# Designing a minibinder for a Petrotoga LmbE family protein

The target is an LmbE family protein from Petrotoga: MINILIFSPHPDDAEISIGGFILLHANEYKIKIINLSAGEHSSNGDKIERLKESKFVENRYKNISTKCLFFEDANIQHTVIDQQKRIIRIIREYTPGVILTSHYTDEHPDHFESYLLVKNATYKAGLNIYPELGEQHTCKYLFFYSQNLYNGKGSMFIDISSVIEEKLNILSKYRSQLIQDNSRVKTYSNTRIFQKVLAKDKYCGSLINTDYAEEIISYKKITIKNIFDIVF

The starting binder is: SAQEKLDQFAYILADLDLAIRRGSDAAQVRDNLRDALAADRRAERAIRRFRARGLSDDDRRLLREYLRLHRRYRRQLRRLEREARAAQ

Modelled complex:
């Protein structure tokens, strides 16, 4: 049973946006990250050992697991029925209480397609259709994350100040492994994405009077039973 | 393609190996093992289709490489399967 199911268009896309959220929940909740595509990995002989080394979050947190669907990069398409059915099957198999996926405000076409694909599949997983894909499951919350600023219009903000250094350390290690596998030309690109993540998280933190935060988008109204559940 | 399915097989074997080494619960290990067994079958099927289509000298060299990798990955799968059963 998985508590939190996260769809990531490519490896590390979720960690860039909600790495702090993941770290804050990793010790208490079972988290599964579904990478829709494998991304680019250059490896020849000892591919398994190199892949094991590149799984930094999974290596540190036994409550975090990943699965890859191996959709072709740049070919995530919300209208492809086979892709829809694979997402429905996953949701019904793992029966999560919370799903997170990319938001349409990301500029990459795969992030936009993932948003539509997962949103539609989450709805369909709760319907009495496709019985061959498992027992229907209505997930209570579907949330969205973005690598771009949503200008403080997020529905919730997660104070990640206590884990910001660990988040950046994980992202740095992932990017260092990518540089070792590829040319040095990518060094300045890693610096820019690091700066972007810091700027975004610091801005979001300022909105809730903390050092760093991540914003999460919900279209569903969020219900609470006790107003003091959100006083901490 | 056969290369793609072999790459997927390696990826999934890495997941299974990691789950066993870090002491993941039985459900997670069983999930990873199921995926690895399926990936083995997909890689085998992809290689068979490549063999049925490829007849050039370059294709024969590539086929030998695919068969070599598949055998290596299948050995890893058998070892990990035994370790998964022993850990459970």
């Amino acid at each position: 049973m998985i508590n939190i199911l996260i769809f990531s268009p490519h490896p590390d896309d979720a960690e860039i946006s909600i790495g702090g959220f993941i770290l804050l929940h990793a010790n208490e909740y079972k988290i599964k990250i579904i990478n829709l595509s494998a991304g680019e990995h250059s490896s020849n002989g000892d591919k398994i050992e190199r892949l094991k080394e590149s799984k930094f979050v999974e290596n540190r947190y036994k409550n975090i697991s990943t699965k890859c669907l191996f959709f072709e990069d740049a070919n995530i398409q919300h209208t492809v029925i086979d892709q829809q059915k694979r997402i429905i099957r996953i949701i019904r198999e793992y029966t999560p209480g919370v799903i997170l996926t990319s938001h349409y405000t990301d500029e990459h076409p795969d992030h936009f397609e993932s948003y539509l694909l997962v949103k539609n599949a989450t709805y369909k997983a709760g319907l009495n259709i496709y019985p061959e894909l498992g027992e229907q499951h209505t997930c209570k919350y579907l949330f969205f994350y973005s690598q771009n600023l949503y200008n403080g219009k997020g529905s919730m903000f997660i104070d990640i100040s206590s884990v910001i250094e660990e988040k950046l350390n994980i992202l740095s290690k992932y990017r260092s492994q990518l540089i070792q596998d590829n040319s040095r030309v990518k060094t300045y690109s890693n610096t820019r994405i690091f700066q972007k993540v810091l700027a975004k998280d610091k801005y979001c933190g300022s909105l809730i009077n903390t050092d760093y935060a991540e914003e999460i988008i919900s279209y569903k109204k969020i219900t609470i039973k006790n107003i003091f559940d959100i006083v901490f | 393609s056969a290369q793609e399915k072999l790459d997927q097989f390696a990826y999934i074997l890495a997941d299974l190996d990691l789950a066993i080494r870090r002491g993941s619960d039985a459900a997670q290990v069983r999930d990873n093992l199921r995926d690895a067994l399926a990936a083995d079958r997909r890689a085998e099927r992809a290689i068979r289709r490549f063999r049925a289509r490829g007849l050039s000298d370059d294709d024969r060299r590539l086929l030998r490489e695919y068969l070599r990798l598949h055998r290596r990955y299948r050995r890893q799968l058998r070892r990990l399967e035994r370790e998964a059963r022993a850990a459970q």

Every structure and effect on binding below is a computed prediction, plausible but not measured.

## 1. L13->I + R34->K

Binder L13, in helix 1, rests against target I48, while R34, in helix 2, forms a salt bridge with target E93 near the like-charged K67. The variant is predicted to preserve affinity, so the starting design remains the incumbent, the best so far. I13 still meets I48, whereas K34 makes no lasting contact. Losing an attraction and a repulsion together may roughly cancel out.

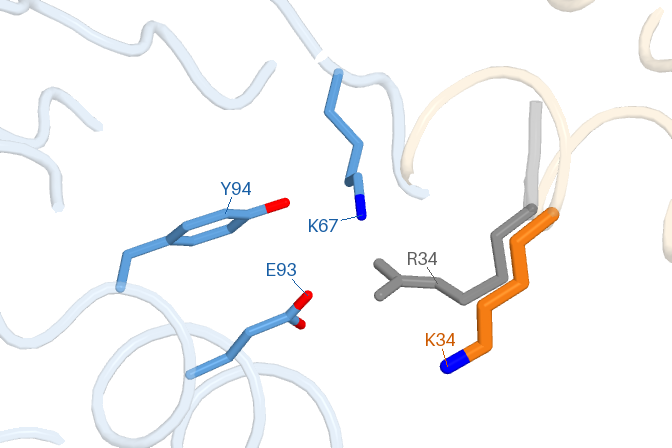
R34->K near target K67, E93 and Y94, with the old side chain gray, the new one orange and target residues blue. These views use one predicted model apiece and draw its polar contacts as dashes; the text counts only contacts that most of the models share.

## 2. D15->N + D31->S

Binder D15, in helix 1, pairs with target K55 close to the acidic E58. D31, in helix 2, pairs with target K32 and K67 and hydrogen-bonds to Y94. Predicted affinity falls sharply, and the incumbent stays. The variant cannot be placed reliably on the target. Removing negative charge opposite these lysines is a plausible cause, though either mutation could be responsible.

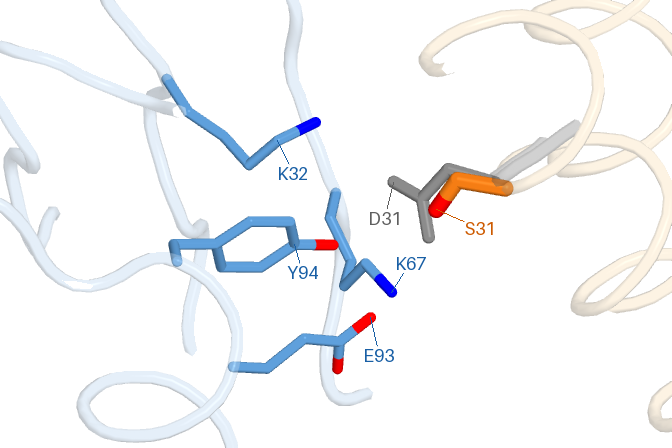
D31->S overlaid on the earlier pose, with target K32, K67, E93 and Y94.

## 3. Y11->Q + D31->W

Binder Y11, in helix 1, lies against target L51, C68 and F70, and D31 faces the lysines and Y94 just described. The modelled variant holds on about as tightly as the incumbent and is not kept. The binder shifts: Q11 touches target K67, C68 and F70 and hydrogen-bonds to the C68 backbone, while W31 finds no stable partner. D31 is therefore replaceable here, perhaps because the new contacts compensate.

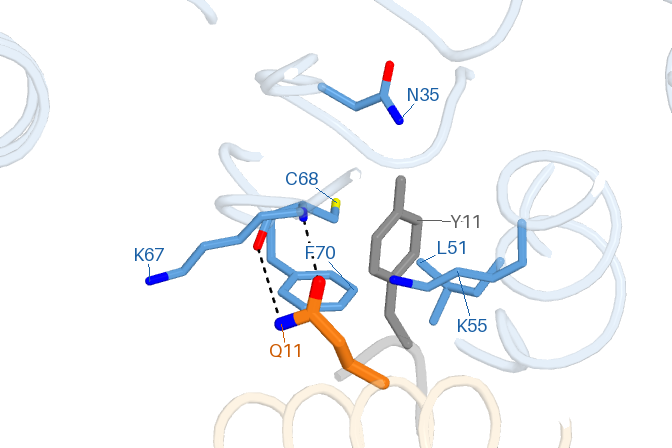
Y11->Q with target L51, K55, K67, C68 and F70.

## 4. I12->Q + R22->H

Both positions are in helix 1, where binder I12 touches target F70 and R22 hydrogen-bonds to the backbone of target E58 and I64. The bottom line is far poorer predicted binding, with no dependable placement, so the incumbent stands. Glutamine is a polar partner for an aromatic ring, and histidine lacks arginine's reach. Either could explain the loss.

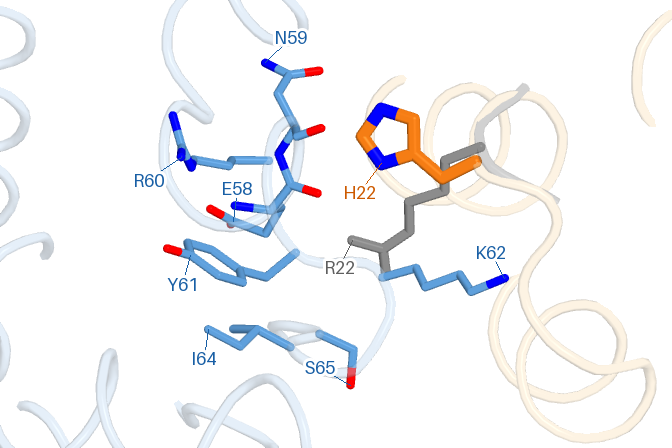
R22->H overlaid on the earlier pose, with target E58, N59, K62 and I64.

## 5. I12->M + R21->V

Binder I12 contacts target F70, and R21, late in helix 1, sits near the like-charged target K52. The prediction classes this variant as strongly affinity-lowering, and it is discarded. Its position on the target is uncertain. Methionine stays hydrophobic and valine removes a repulsion, so the contacts do not readily explain this. Isoleucine's branched shape may matter, or valine's weaker preference for helices.

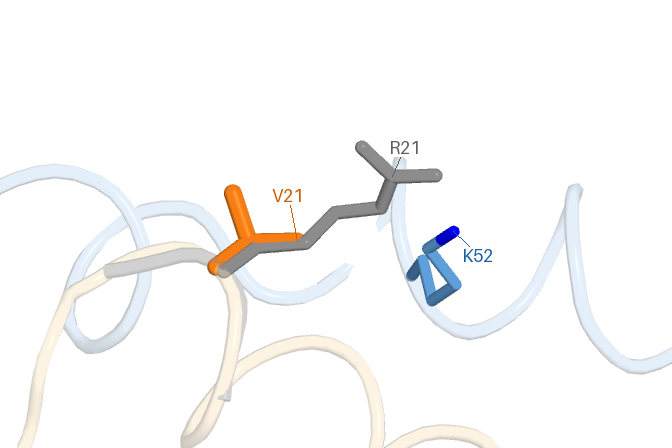
R21->V overlaid on the earlier pose, with target K52.

## 6. D15->N + R72->E

Binder D15 forms a salt bridge with target K55, and R72, in helix 3, forms one with target D46. Computed affinity goes down, and the incumbent is retained. No trustworthy pose emerges, but both changes work against charge pairing: asparagine is neutral, and glutamate would put an acid opposite an acid.

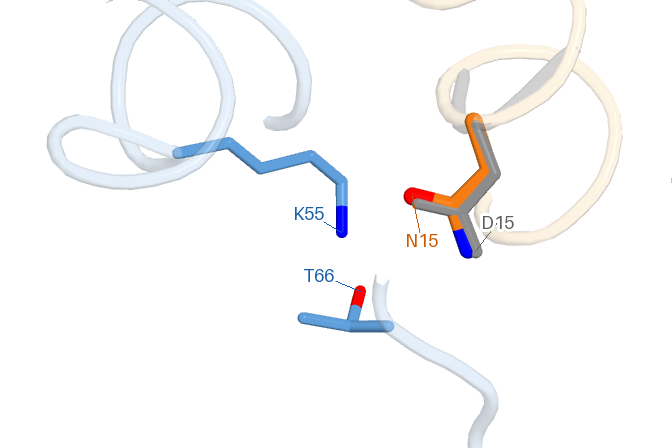
D15->N overlaid on the earlier pose, with target K55 and T66.

## 7. Q8->E + D15->N

Binder Q8, early in helix 1, leans on target F70, while D15 pairs with K55. The variant is expected to hold the target far more loosely than the incumbent, which stays. Again the pose is unresolved. A charge beside F70 may be costly, but D15->N has now accompanied losses with different partners, which points toward the bridge to K55.

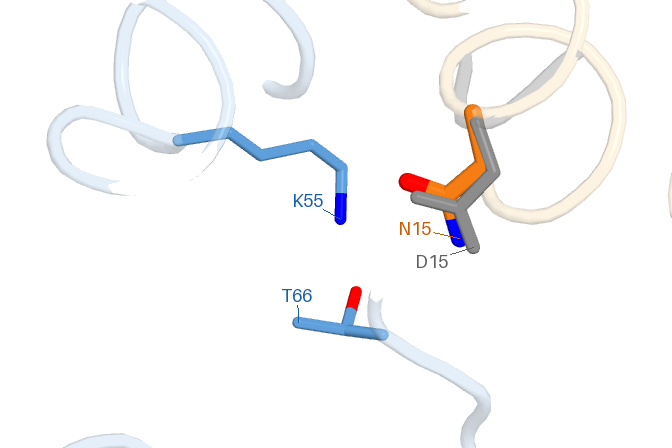
D15->N overlaid on the earlier pose, near target K55 and T66.

## 8. R22->Q + R72->N

Binder R22 reaches the backbone of target E58 and I64, and R72 pairs with target D46. The upshot is much poorer predicted binding, and neither mutation is kept. The variant has no convincing placement. Both amides can hydrogen-bond, but they are shorter than arginine and uncharged, so they probably cannot stand in for it.

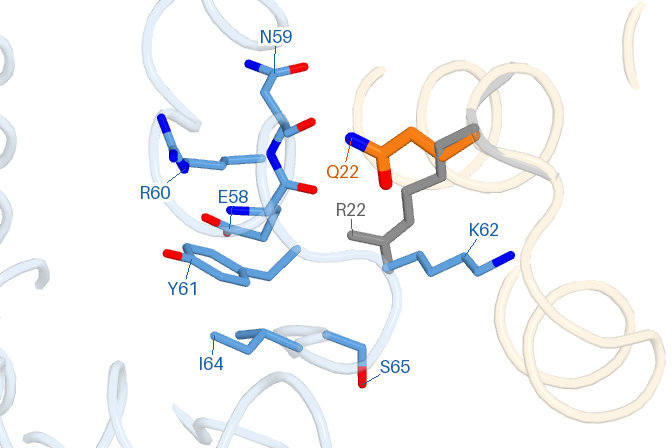
R22->Q overlaid on the earlier pose, with target E58, N59, K62 and I64.

## 9. D17->E + L18->V

In helix 1, binder D17 pairs with target K52 near the acidic E49, and L18 lies along target K55, E58 and N59. This variant is modelled as affinity-preserving, leaving the incumbent in place. E17 has no persistent contact and V18 only grazes E58. The binder shifts, with its K5 pairing with target E72 and its D7 hydrogen-bonding to N44. These gains may offset the losses, and neither old side chain appears essential.

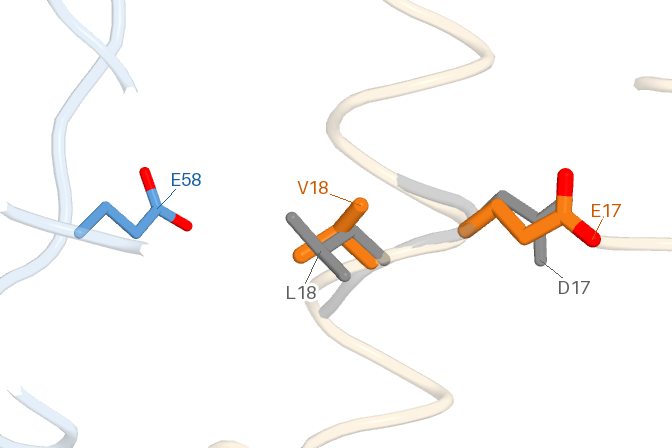
L18->V and D17->E near target E58, with the old binder overlaid on the new pose.

## 10. A10->N + R48->Q

Binder A10, in helix 1, touches target K47, while binder R48, in helix 2, has no regular target contact. Predicted affinity rises sharply, and this variant becomes the incumbent, carrying both mutations forward.

Neither new side chain holds a contact, but the pose changes. Binder Y11 leaves target C68 and gains K55, and R22 gains a salt bridge to E58 and a hydrogen bond to the K62 backbone. Binder D7 loses its bridge to K47, while E4 escapes the like-charged E72. The benefit probably comes from this reseating, though the contacts do not show which mutation causes it.

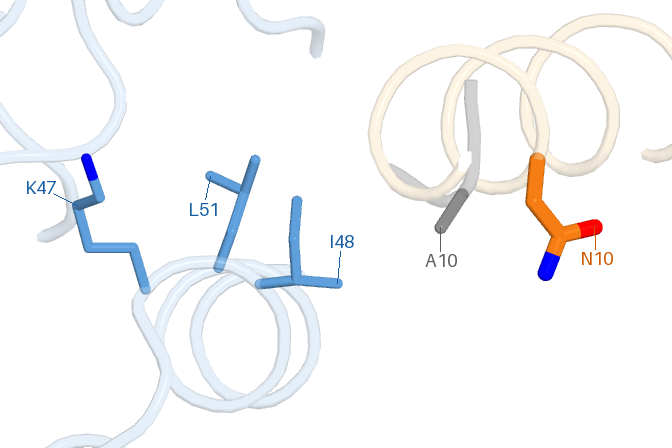
A10->N with target K47, I48 and L51.

## 11. A14->G + R22->G

In the new incumbent, binder A14 in helix 1 is free of lasting contacts, while R22 engages target E58 and the backbone of K62 and I64. The variant is predicted to grip far more loosely and is dropped. Neither glycine engages the target. Removing the arginine is the likely cost, consistent with the earlier replacements, although glycines may also loosen the helix.

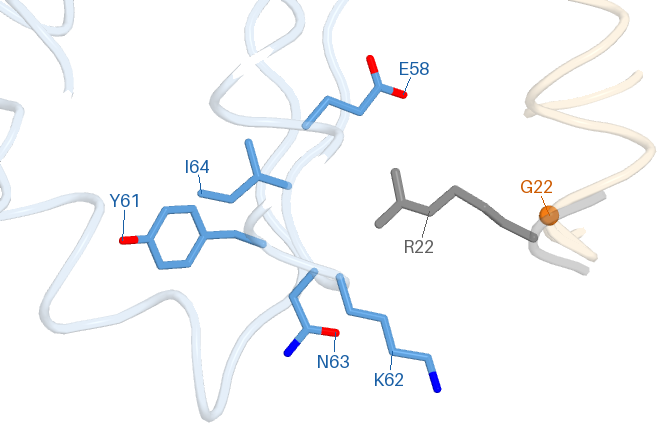
R22->G with target E58, K62 and I64.

## 12. Q8->K + R30->M

Binder Q8 touches target F70, and R30, in helix 2, forms a salt bridge with target E93. The net result is poorer computed binding, so the incumbent stays. K8 still reaches F70, but M30 finds no partner. Binder A27 also loses touch with E93, and D31 now sits close to that like charge. The damage seems to center on E93, where methionine cannot supply a countercharge.

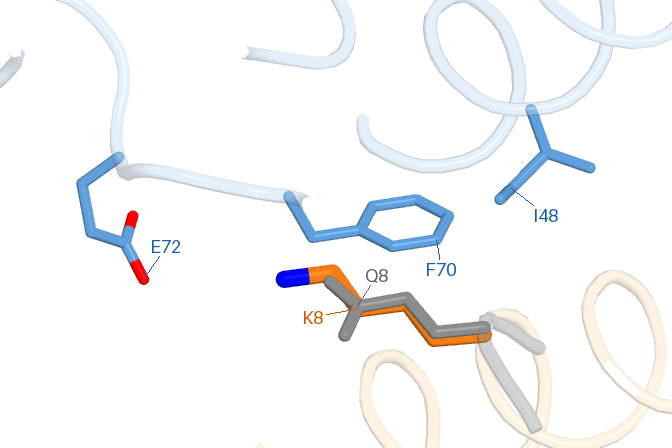
Q8->K with target I48, F70 and E72.

## 13. A14->Q + D15->N

Binder A14 has no stable partner, and its neighbor D15 pairs with target K55. The variant is predicted to be affinity-lowering and is set aside. Q14 adds no contact, while N15 keeps only a hydrogen bond to K55. Elsewhere, binder R22 gains a bond to the target E58 backbone and D35 loses its bridge to R86. A neutral amide seems a weaker partner for K55, fitting every D15->N variant, though the mutation is never tested alone.

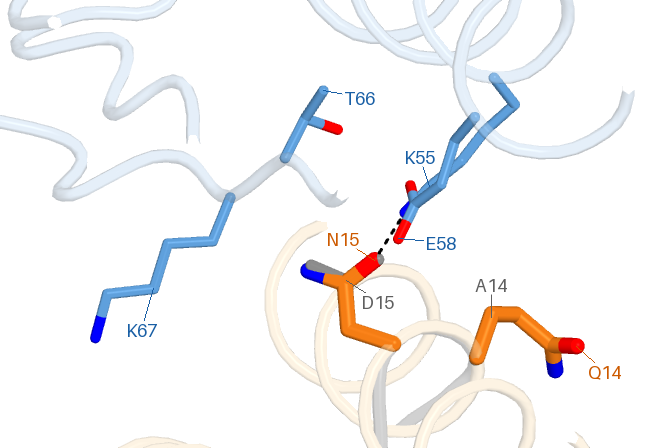
D15->N and A14->Q with target K55, E58, T66 and K67.

## 14. D7->Y + R34->T

Binder D7, in helix 1, rests on target I48, and R34 now lies against target R89 despite their like charges. Expected affinity drops steeply, and the incumbent stands. No reliable complex is predicted. Tyrosine may be too bulky here, or threonine too short to replace arginine's packing. The earlier tolerance of lysine at 34 fits a preference for length, but comes from a different pose.

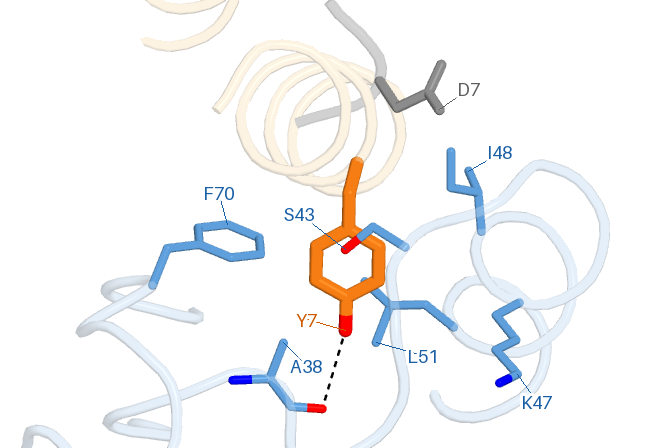
D7->Y with target K47, I48, L51 and F70.

## 15. L18->K + S24->F

Binder L18 only brushes target E58, and S24, in the loop after helix 1, makes no sustained contact. The modelled variant holds on more tightly and becomes the incumbent, with both mutations retained.

K18 forms a salt bridge with target E58 and a hydrogen bond to N59, while F24 settles against S65 on a target strand. Binder R22 trades its E58 salt bridge for a bond to that residue's backbone, and Q28 gains packing against K32. Lysine plausibly suits this polar helix end better than leucine, and phenylalanine adds contact surface. Their contributions cannot be separated.

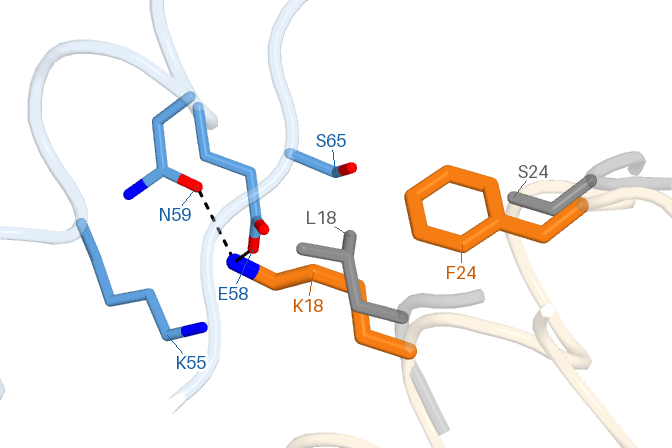
L18->K and S24->F with target K55, E58, N59 and S65.

## 16. R41->S + R60->A

Binder R41, in helix 2, and R60, in helix 3, have no consistent contact with the target. The bottom line is essentially unchanged predicted binding, and the incumbent stays. The replacements make no contacts either, suggesting that these charges contribute little to recognition.

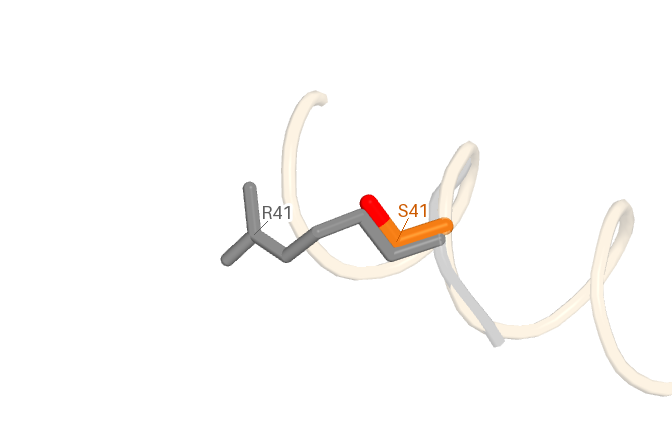
R41->S, with no target residue close enough to be drawn.

## 17. Q28->Y + D31->K

In helix 2, binder Q28 hydrogen-bonds to target K32 and S65 and lies against Y94. D31 pairs with target K67 and hydrogen-bonds to Y94. The variant is predicted to be strongly affinity-lowering, has no credible pose and is not adopted. Tyrosine could crowd the glutamine's site, and lysine would face the positive K67. Since tryptophan at 31 was tolerated in an earlier pose, charge reversal may matter more than simply losing the acid.

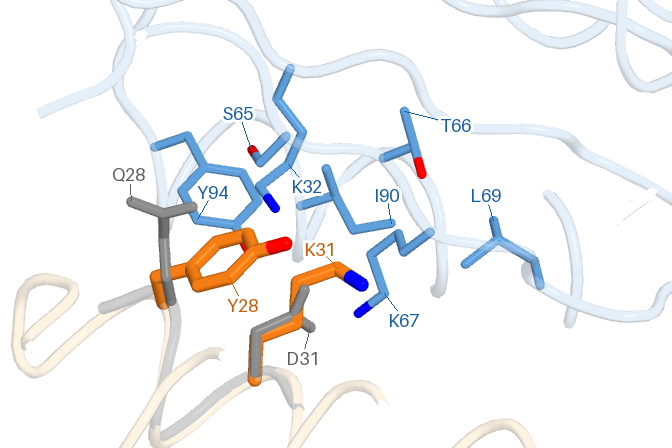
Q28->Y and D31->K overlaid on the earlier pose, with target K32, S65, K67 and Y94.

## What the target wants from a binder

The best design is variant 15, carrying A10->N + L18->K + S24->F + R48->Q, and it is predicted to bind far better than the start: SAQEKLDQFNYILADLDKAIRRGFDAAQVRDNLRDALAADRRAERAIQRFRARGLSDDDRRLLREYLRLHRRYRRQLRRLEREARAAQ

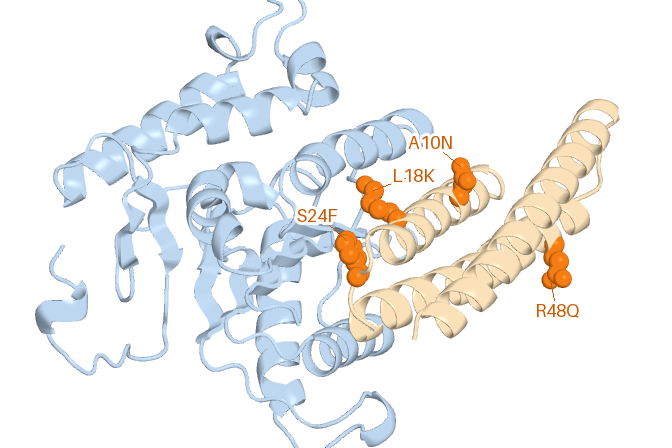
The final complex, with the target pale blue, the binder pale orange and side chains that differ from the start as orange spheres.

Along helix 1, the predictions favor binder Y11 against target L51, K55 and F70, with Q8 and I12 also covering F70, although glutamine at 11 is tolerated in a shifted pose. They favor a small D7 by target N44 and I48, an acid at 15 for K55, lysine at 18 for E58 and N59, and a long arginine at 22 to reach the target backbone. In the loop, they favor an aromatic at 24 against target S65.

Along helix 2, they favor an amide at 28 for target K32 and S65, a positive residue at 30 for E93, and a long side chain at 34 beside R89. Acids at 31 and 35 complement target K67, with D35 also reaching R86. Binder N10 and Q48 are worth keeping together for the pose that accompanies them.

The predictions argue against neutralizing binder D15, replacing I12 or R22, removing R30's charge, adding bulk at 7 or 28, or placing a positive charge at 31. Because every variant pairs mutations, each of these preferences remains an inference.